Interviewer: The target is a PqqD family protein from Chloroflexota: MELNKYPAPHNQVATRIVDGSAVIVLADSGEVMVLNAVGTRIWQLTDGIRTVQEIIESIQREYAVAPEQAHNDVAELLQKLMDSNALVLREQPIPSPIK

The starting nanobody, numbered sequentially along its chain, is: QVQLVESGGGLVQAGDSLRLSCAASGRTISGRDVAWFRQAPGKEREFVAAIDGDDGSTYYADSVRGRFTISKDNAKNTVNLRMNSLKSEDTAIYYCAANTFMLRRSPGSPAAYDYWGQGTQVTVSS

Backbone model:
Amino acid sequence: MELNKYPAPHNQVATRIVDGSAVIVLADSGEVMVLNAVGTRIWQLTDGIRTVQEIIESIQREYAVAPEQAHNDVAELLQKLMDSNALVLREQPIPSPIK
Amino acid sequence: QVQLVESGGGLVQAGDSLRLSCAASGRTISGRDVAWFRQAPGKEREFVAAIDGDDGSTYYADSVRGRFTISKDNAKNTVNLRMNSLKSEDTAIYYCAANTFMLRRSPGSPAAYDYWGQGTQVTVSS
Repeated sequence: MELNKYPAPHNQVATRIVDGSAVIVLADSGEVMVLNAVGTRIWQLTDGIRTVQEIIESIQREYAVAPEQAHNDVAELLQKLMDSNALVLREQPIPSPIK
Repeated sequence: QVQLVESGGGLVQAGDSLRLSCAASGRTISGRDVAWFRQAPGKEREFVAAIDGDDGSTYYADSVRGRFTISKDNAKNTVNLRMNSLKSEDTAIYYCAANTFMLRRSPGSPAAYDYWGQGTQVTVSS
């Protein structure tokens, strides 16, 4: 997983938080994925503005886990989301939404 | 690179108790859904018990409810299955299984779990 790329939701997904869990609907396949609490937090950090490295560092601090553990856990989820076409890695950050 | 290793199996008499343990290395079991499945000779693998990675809610097959208890020990990075009032029908290889760390799936389905241990034999003689 390249640490300096910008993970962002694939443009097909619709997301809703239900009782603290992200529900991701993939419009192209009709597949639905439900994330647990840690997965939901990682998903919320995949905003196309943070790098993979910045997401890992946030998880490490928020959950007080070792750097290697935070890296492996985040990379595992991001890869699964990419494999399901829920997530893309961008070379550049998404431009600011402020006009 | 989640590695799951079961332990605590053995030969016991009907009515006895056993405690199975599932240990992980490389990543935490904490925050994952974990389940025990079992497979008797000539039968399909069947669901035994599961514990939710977020809130610790537990699920049991009807055949073991009230006799078996699943629990987590986060300090040891293990999930345990305490089996009381064992019956000859409980004879099987018991497998620990865990899902990909952050996804929720149906607890009773083998397809919900991405990582599996090698199994530990439990034999209950009458």

Designer: All structures and effects on binding here are computed predictions, not measurements.

Interviewer: What does Asp54→Glu in the nanobody's CDR2 do?

Designer: Predicted binding is essentially unchanged. Aspartate lies against target Asn36 and Ala37, hydrogen-bonding to the Ala37 backbone, while the longer glutamate bonds to Asn36 instead. Other contacts shift too, with binder Arg27 replacing Arg32 in a salt bridge to target Asp73. Gains and losses may cancel, and the starting design remains the parent.

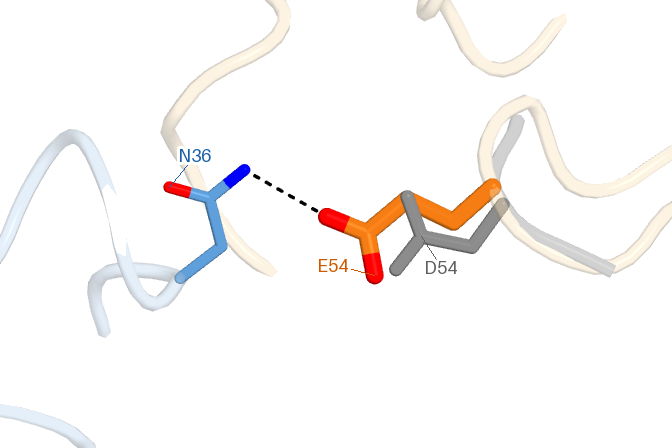
Asp54→Glu near target Asn36, with the old binder laid onto the new pose, the old side chain gray, the new one orange and the target blue. Each close-up shows one of several predicted models, with close polar atoms joined by dashes; a bond that most other predictions lack is treated as absent in the text.

Interviewer: And Thr28→Tyr in CDR1 with Tyr115→Ser in CDR3?

Designer: That variant ranks lower, and the model cannot place it reliably. Thr28 touched target Gln69, while Tyr115 rested on target Glu76 and hydrogen-bonded to it. Added bulk at one site or lost reach at the other could be responsible.

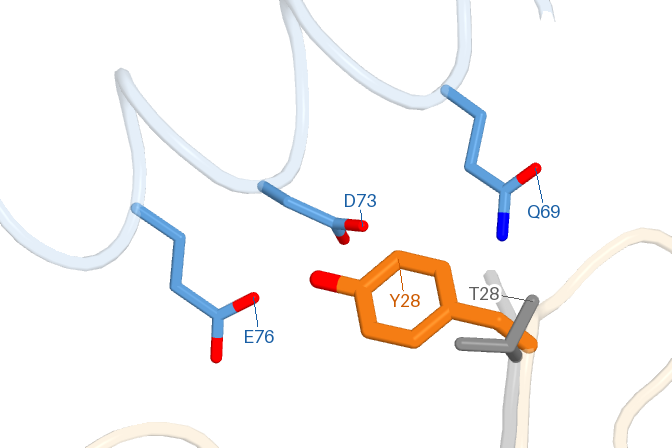
Thr28→Tyr laid onto the parent's pose, with target Gln69, Asp73 and Glu76.

Interviewer: What about Arg32→Thr in CDR1?

Designer: Predicted affinity decreases sharply, and the binding orientation becomes uncertain. Arginine formed salt bridges with Asp73 and Glu76 on a target helix. Short, neutral threonine cannot, which suggests this acidic patch needs a positive partner.

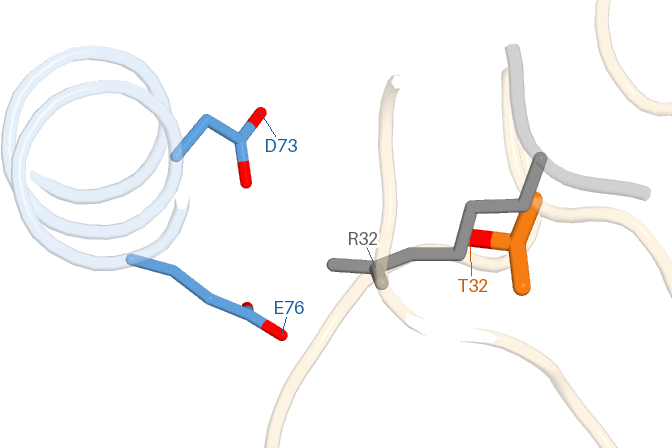
Arg32→Thr beside target Asp73 and Glu76.

Interviewer: How does Met102→Ile in CDR3 fare?

Designer: It ranks far higher and becomes the parent. Methionine only grazed target Leu35, Asn36 and Leu77, whereas isoleucine nestles against Met33, Leu35, Leu77 and Lys80. Binder Phe101 also gains contact with target Asn36. The stiffer, branched side chain probably fits this largely hydrophobic patch more snugly.

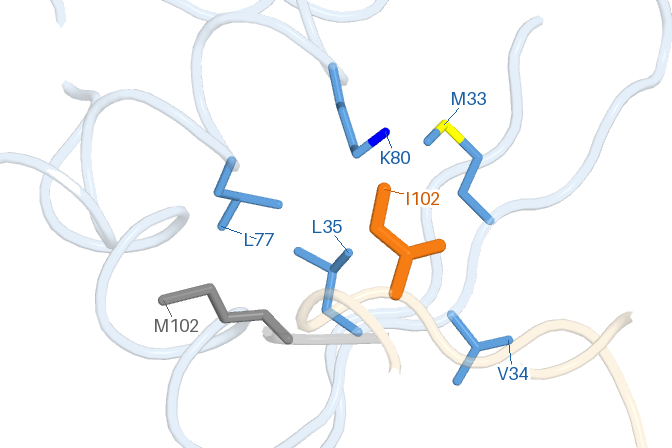
Met102→Ile among target Met33, Val34, Leu35, Leu77 and Lys80, with the old binder laid onto the new pose.

Interviewer: What happens with Leu103→Ala and Ser109→Asn, both in CDR3?

Designer: Predicted binding is reduced. Alanine keeps leucine's backbone hydrogen bond and packing with target Val34 but loses Leu35 and Asn36, and binder Phe101 loses target Gly39. Neither residue at 109 steadily touches the target. Lost packing is a plausible cause, though either mutation could contribute.

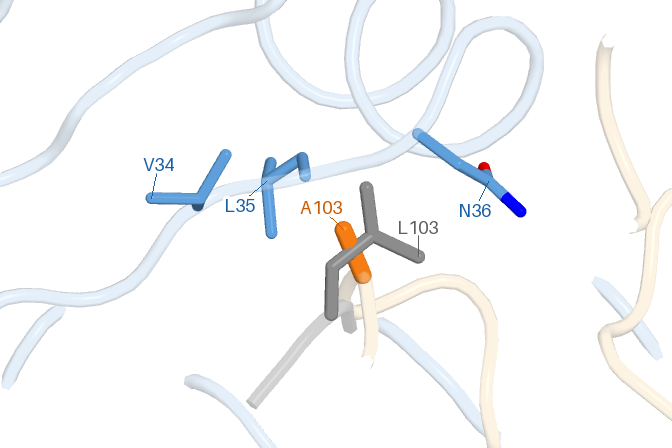
Leu103→Ala beside target Val34, Leu35 and Asn36.

Interviewer: And Ser106→Leu, in the same loop?

Designer: It ranks lower. Neither serine nor leucine has a lasting contact with the target, so the contacts don't explain the drop.

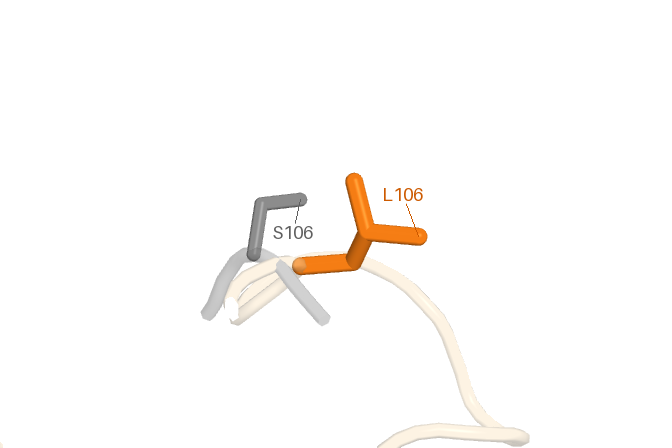
Ser106→Leu, with no target residue close enough to draw.

Interviewer: What does Leu103→Ala do alone?

Designer: By the model, it is less likely to bind. Target Val34 is again retained while Leu35 and Asn36 are lost. A new salt bridge from binder Asp114 to target Lys80 apparently cannot make up for that packing in this parent.

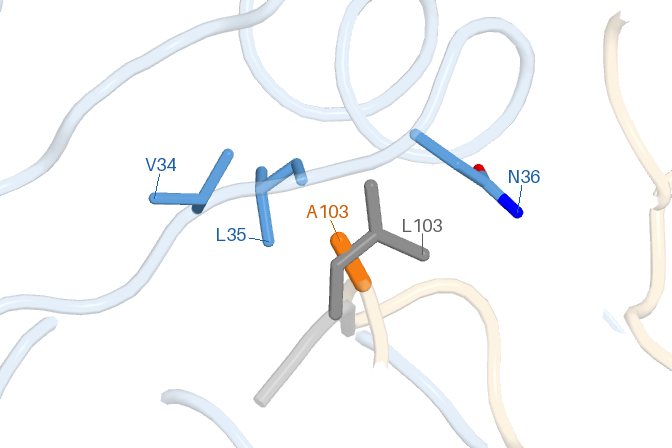
Leu103→Ala with target Val34, Leu35 and Asn36.

Interviewer: How about Asn99→Ser in CDR3?

Designer: Predicted affinity increases, making this the new parent. Neither residue engages the target steadily. The smaller side chain might help the loop settle, but the contacts offer no explanation.

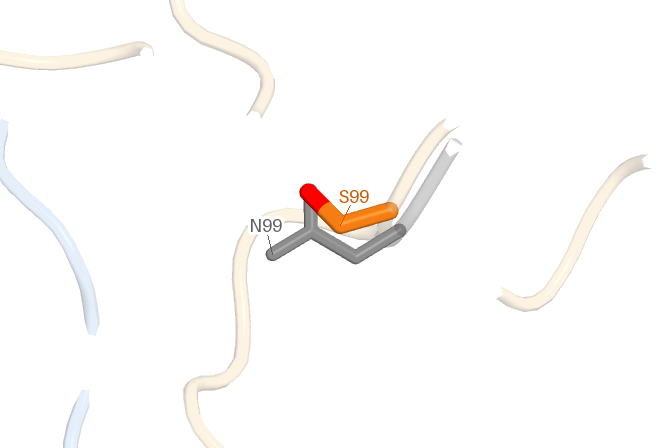
Asn99→Ser, with no target residue near enough to show.

Interviewer: And Ile29→Leu in CDR1?

Designer: It ranks about the same, so isoleucine stays. The side chains are alike in size and hydrophobicity, and neither holds a target contact, which may be why the swap is tolerated.

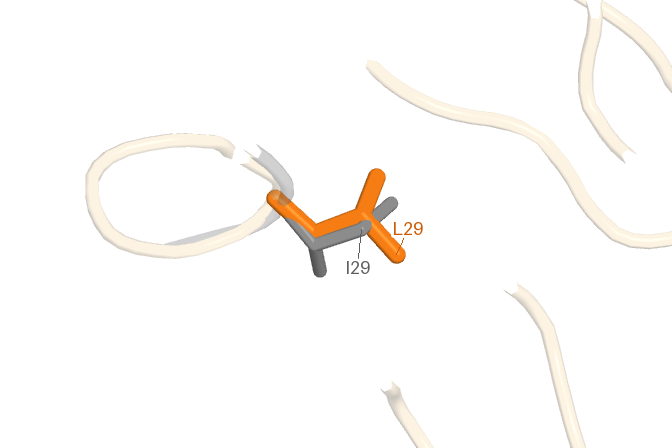
Ile29→Leu, with no target residue within drawing range.

Interviewer: What comes of Thr100→Gly in CDR3?

Designer: Predicted binding is reduced. Threonine leaned on target Lys80, while glycine merely brushes Asn36 and Glu76 and may loosen the loop. Binder Phe101 gains contact with target Glu76. Binder Asp114 pairs with target Lys80 but also approaches Glu76, whose negative charge could repel it.

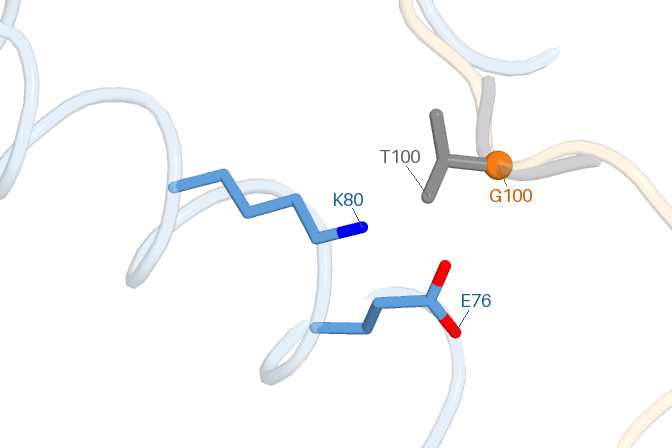
Thr100→Gly near target Glu76 and Lys80.

Interviewer: What about Thr28→Leu together with Asp54→Ser?

Designer: The pair ranks far lower. In this parent, Thr28 sits against target Val65, Gln69 and Asp73, hydrogen-bonding to Asp73 through both backbone and side chain. Leucine has no hydroxyl and keeps only Val65. Ser54 loses the bond to target Ala37 and hardly reaches it or Asn36. Both losses may matter.

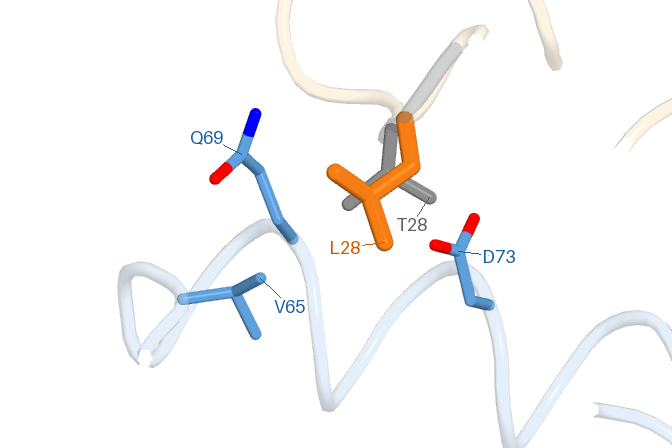
Thr28→Leu beside target Val65, Gln69 and Asp73.

Interviewer: And Gly26→Glu in CDR1?

Designer: Predicted affinity holds about level, and glycine stays. The hydrogen bond to target Asn72 uses the binder's backbone and survives. The added negative charge lies near target Glu68, with no evident net cost.

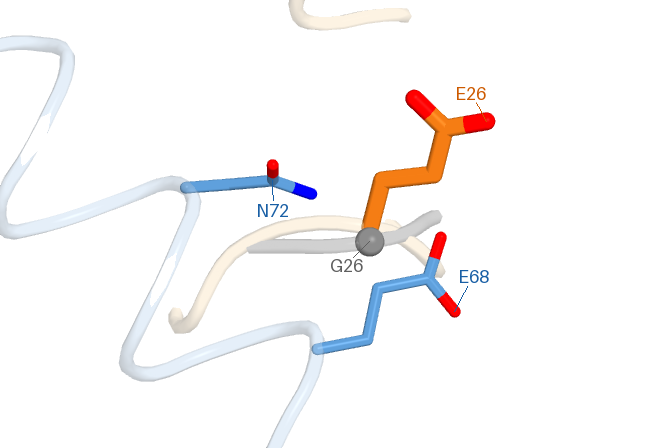
Gly26→Glu near target Glu68 and Asn72.

Interviewer: How do Thr28→Ser and Ile102→His fare together?

Designer: The model finds this variant far less likely to bind and gives no dependable arrangement. Serine keeps the hydroxyl that bonded to target Asp73 but lacks threonine's methyl. Histidine puts a polar ring where isoleucine met target Met33, Leu35 and Leu77. That seems a poor match, though the two effects cannot be separated.

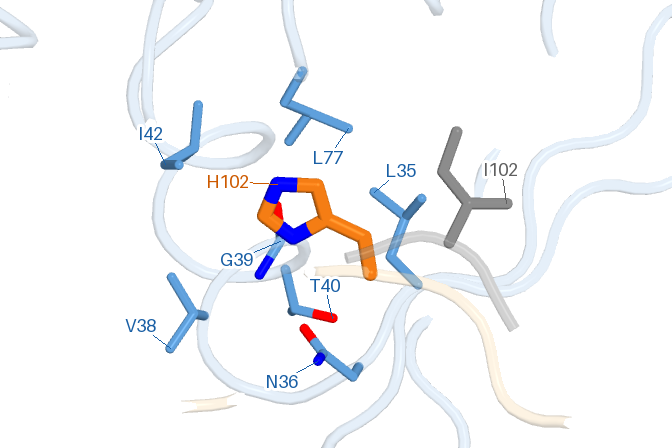
Ile102→His laid onto the parent's pose, with target residues including Leu35, Asn36, Val38 and Leu77.

Interviewer: What does Thr28→Gln do?

Designer: Predicted affinity decreases. Glutamine only skims target Val65, Gln69 and Asp73, without threonine's hydrogen bonds. Polarity alone seems insufficient, and a short side chain may be what lets the loop approach Asp73.

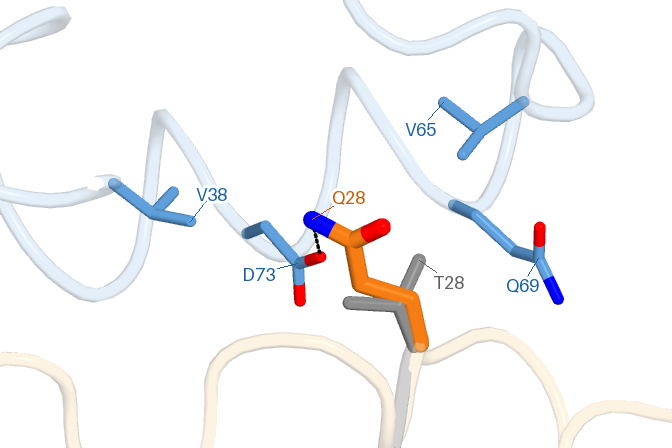
Thr28→Gln among target Val38, Val65, Gln69 and Asp73.

Interviewer: And Asp54→Leu with Ile102→Leu?

Designer: Predicted binding is greatly reduced, leaving the complex poorly defined. Leucine's side chain cannot reproduce aspartate's hydrogen bond to target Ala37. At 102, its different branching may fit less well against target Leu35 and Leu77. Either mutation could dominate.

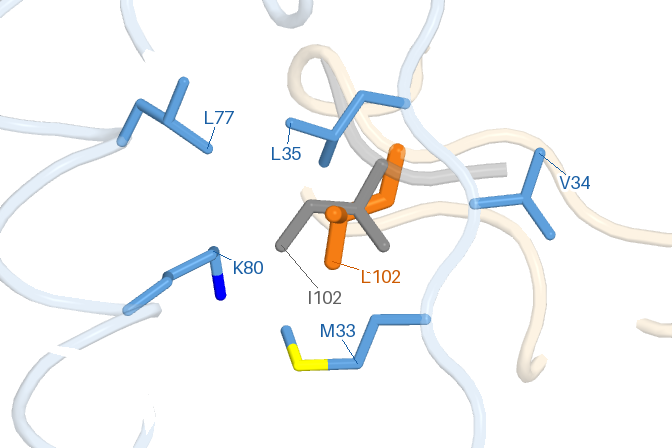
Ile102→Leu among target Met33, Val34, Leu35, Leu77 and Lys80.

Interviewer: What about Leu103→Ala with Ser106→Leu?

Designer: This variant ranks higher and becomes the parent. Ala103 gives up target Leu35 but keeps the backbone bond and packing with Val34 and, this time, contact with Asn36. Position 106 still has no steady partner. Each mutation ranked lower alone, but that was before Asn99→Ser, so they may depend on each other or on Ser99. The contacts don't account for the gain.

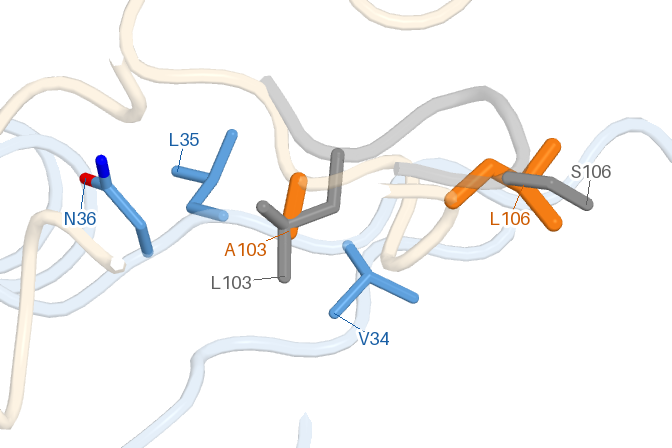
Leu103→Ala and Ser106→Leu, with target Val34, Leu35 and Asn36.

Interviewer: And Thr100→Val?

Designer: Predicted affinity decreases steeply, and the nanobody's placement becomes unclear. Threonine rested against target Lys80. Valine has nearly the same shape with a methyl replacing the hydroxyl, so that hydroxyl may support the loop, although it shows no hydrogen bond to the target.

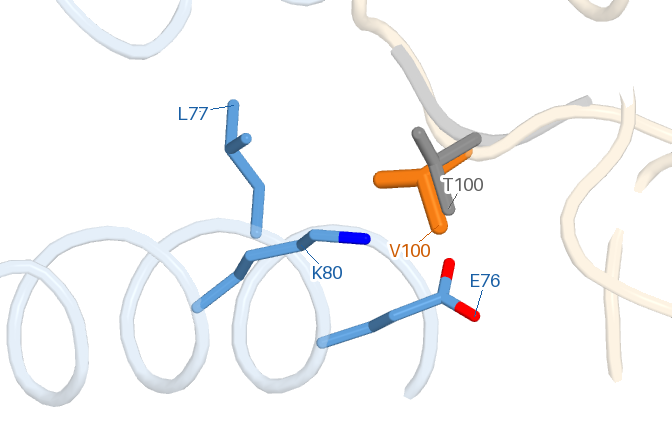
Thr100→Val near target Glu76, Leu77 and Lys80.

Interviewer: Which design is best overall?

Designer: The one carrying Asn99→Ser, Met102→Ile, Leu103→Ala and Ser106→Leu. It ranks far higher than the start, and its interface is confidently predicted.

Its sequence is: QVQLVESGGGLVQAGDSLRLSCAASGRTISGRDVAWFRQAPGKEREFVAAIDGDDGSTYYADSVRGRFTISKDNAKNTVNLRMNSLKSEDTAIYYCAASTFIARRLPGSPAAYDYWGQGTQVTVSS

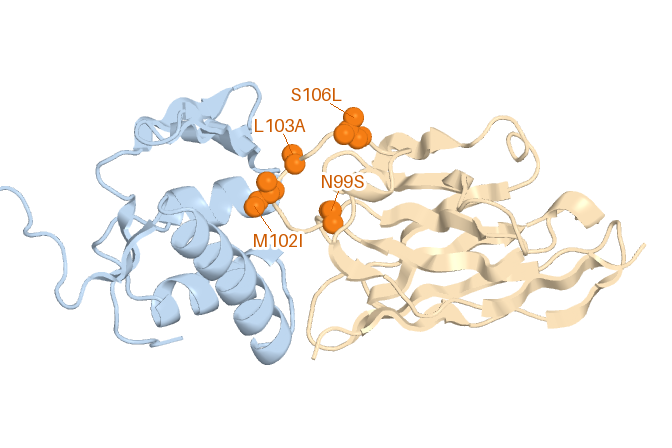
The whole final complex, with the target pale blue, the binder pale orange and side chains that differ from the start as orange spheres.

Interviewer: What does this target want from a binder?

Designer: The predictions favor hydrophobic packing from CDR3 beside polar contacts from CDR1. Binder Ile102 supplies a branched, nonpolar side chain for target Met33, Leu35, Leu77 and Lys80, while the aromatic Phe101 covers target Asn36, Val38, Gly39, Asp73 and Leu77. The backbones of binder Phe101 and Ala103 pair with those of target Asn36 and Val34, respectively.

Against the target's acidic Asp73 and Glu76, they favor long, positive side chains at binder Arg27 and Arg32, with hydrogen bonds from compact Thr28 and from Tyr115. At the edges, binder Arg105 bonds to target Ser21, and binder Asp54 to target Ala37, though glutamate at 54 was tolerated in the starting design.

They disfavor removing the binder's Arg32 charge, lengthening Thr28, or replacing Thr100 with glycine or valine. Histidine or leucine at 102 and neutral residues at 54 are suspect, but appear only in paired mutations. Ser99 is favored without steadily touching the target, and Ala103 and Leu106 are best kept together with it, since their predicted benefit appears only in that combination.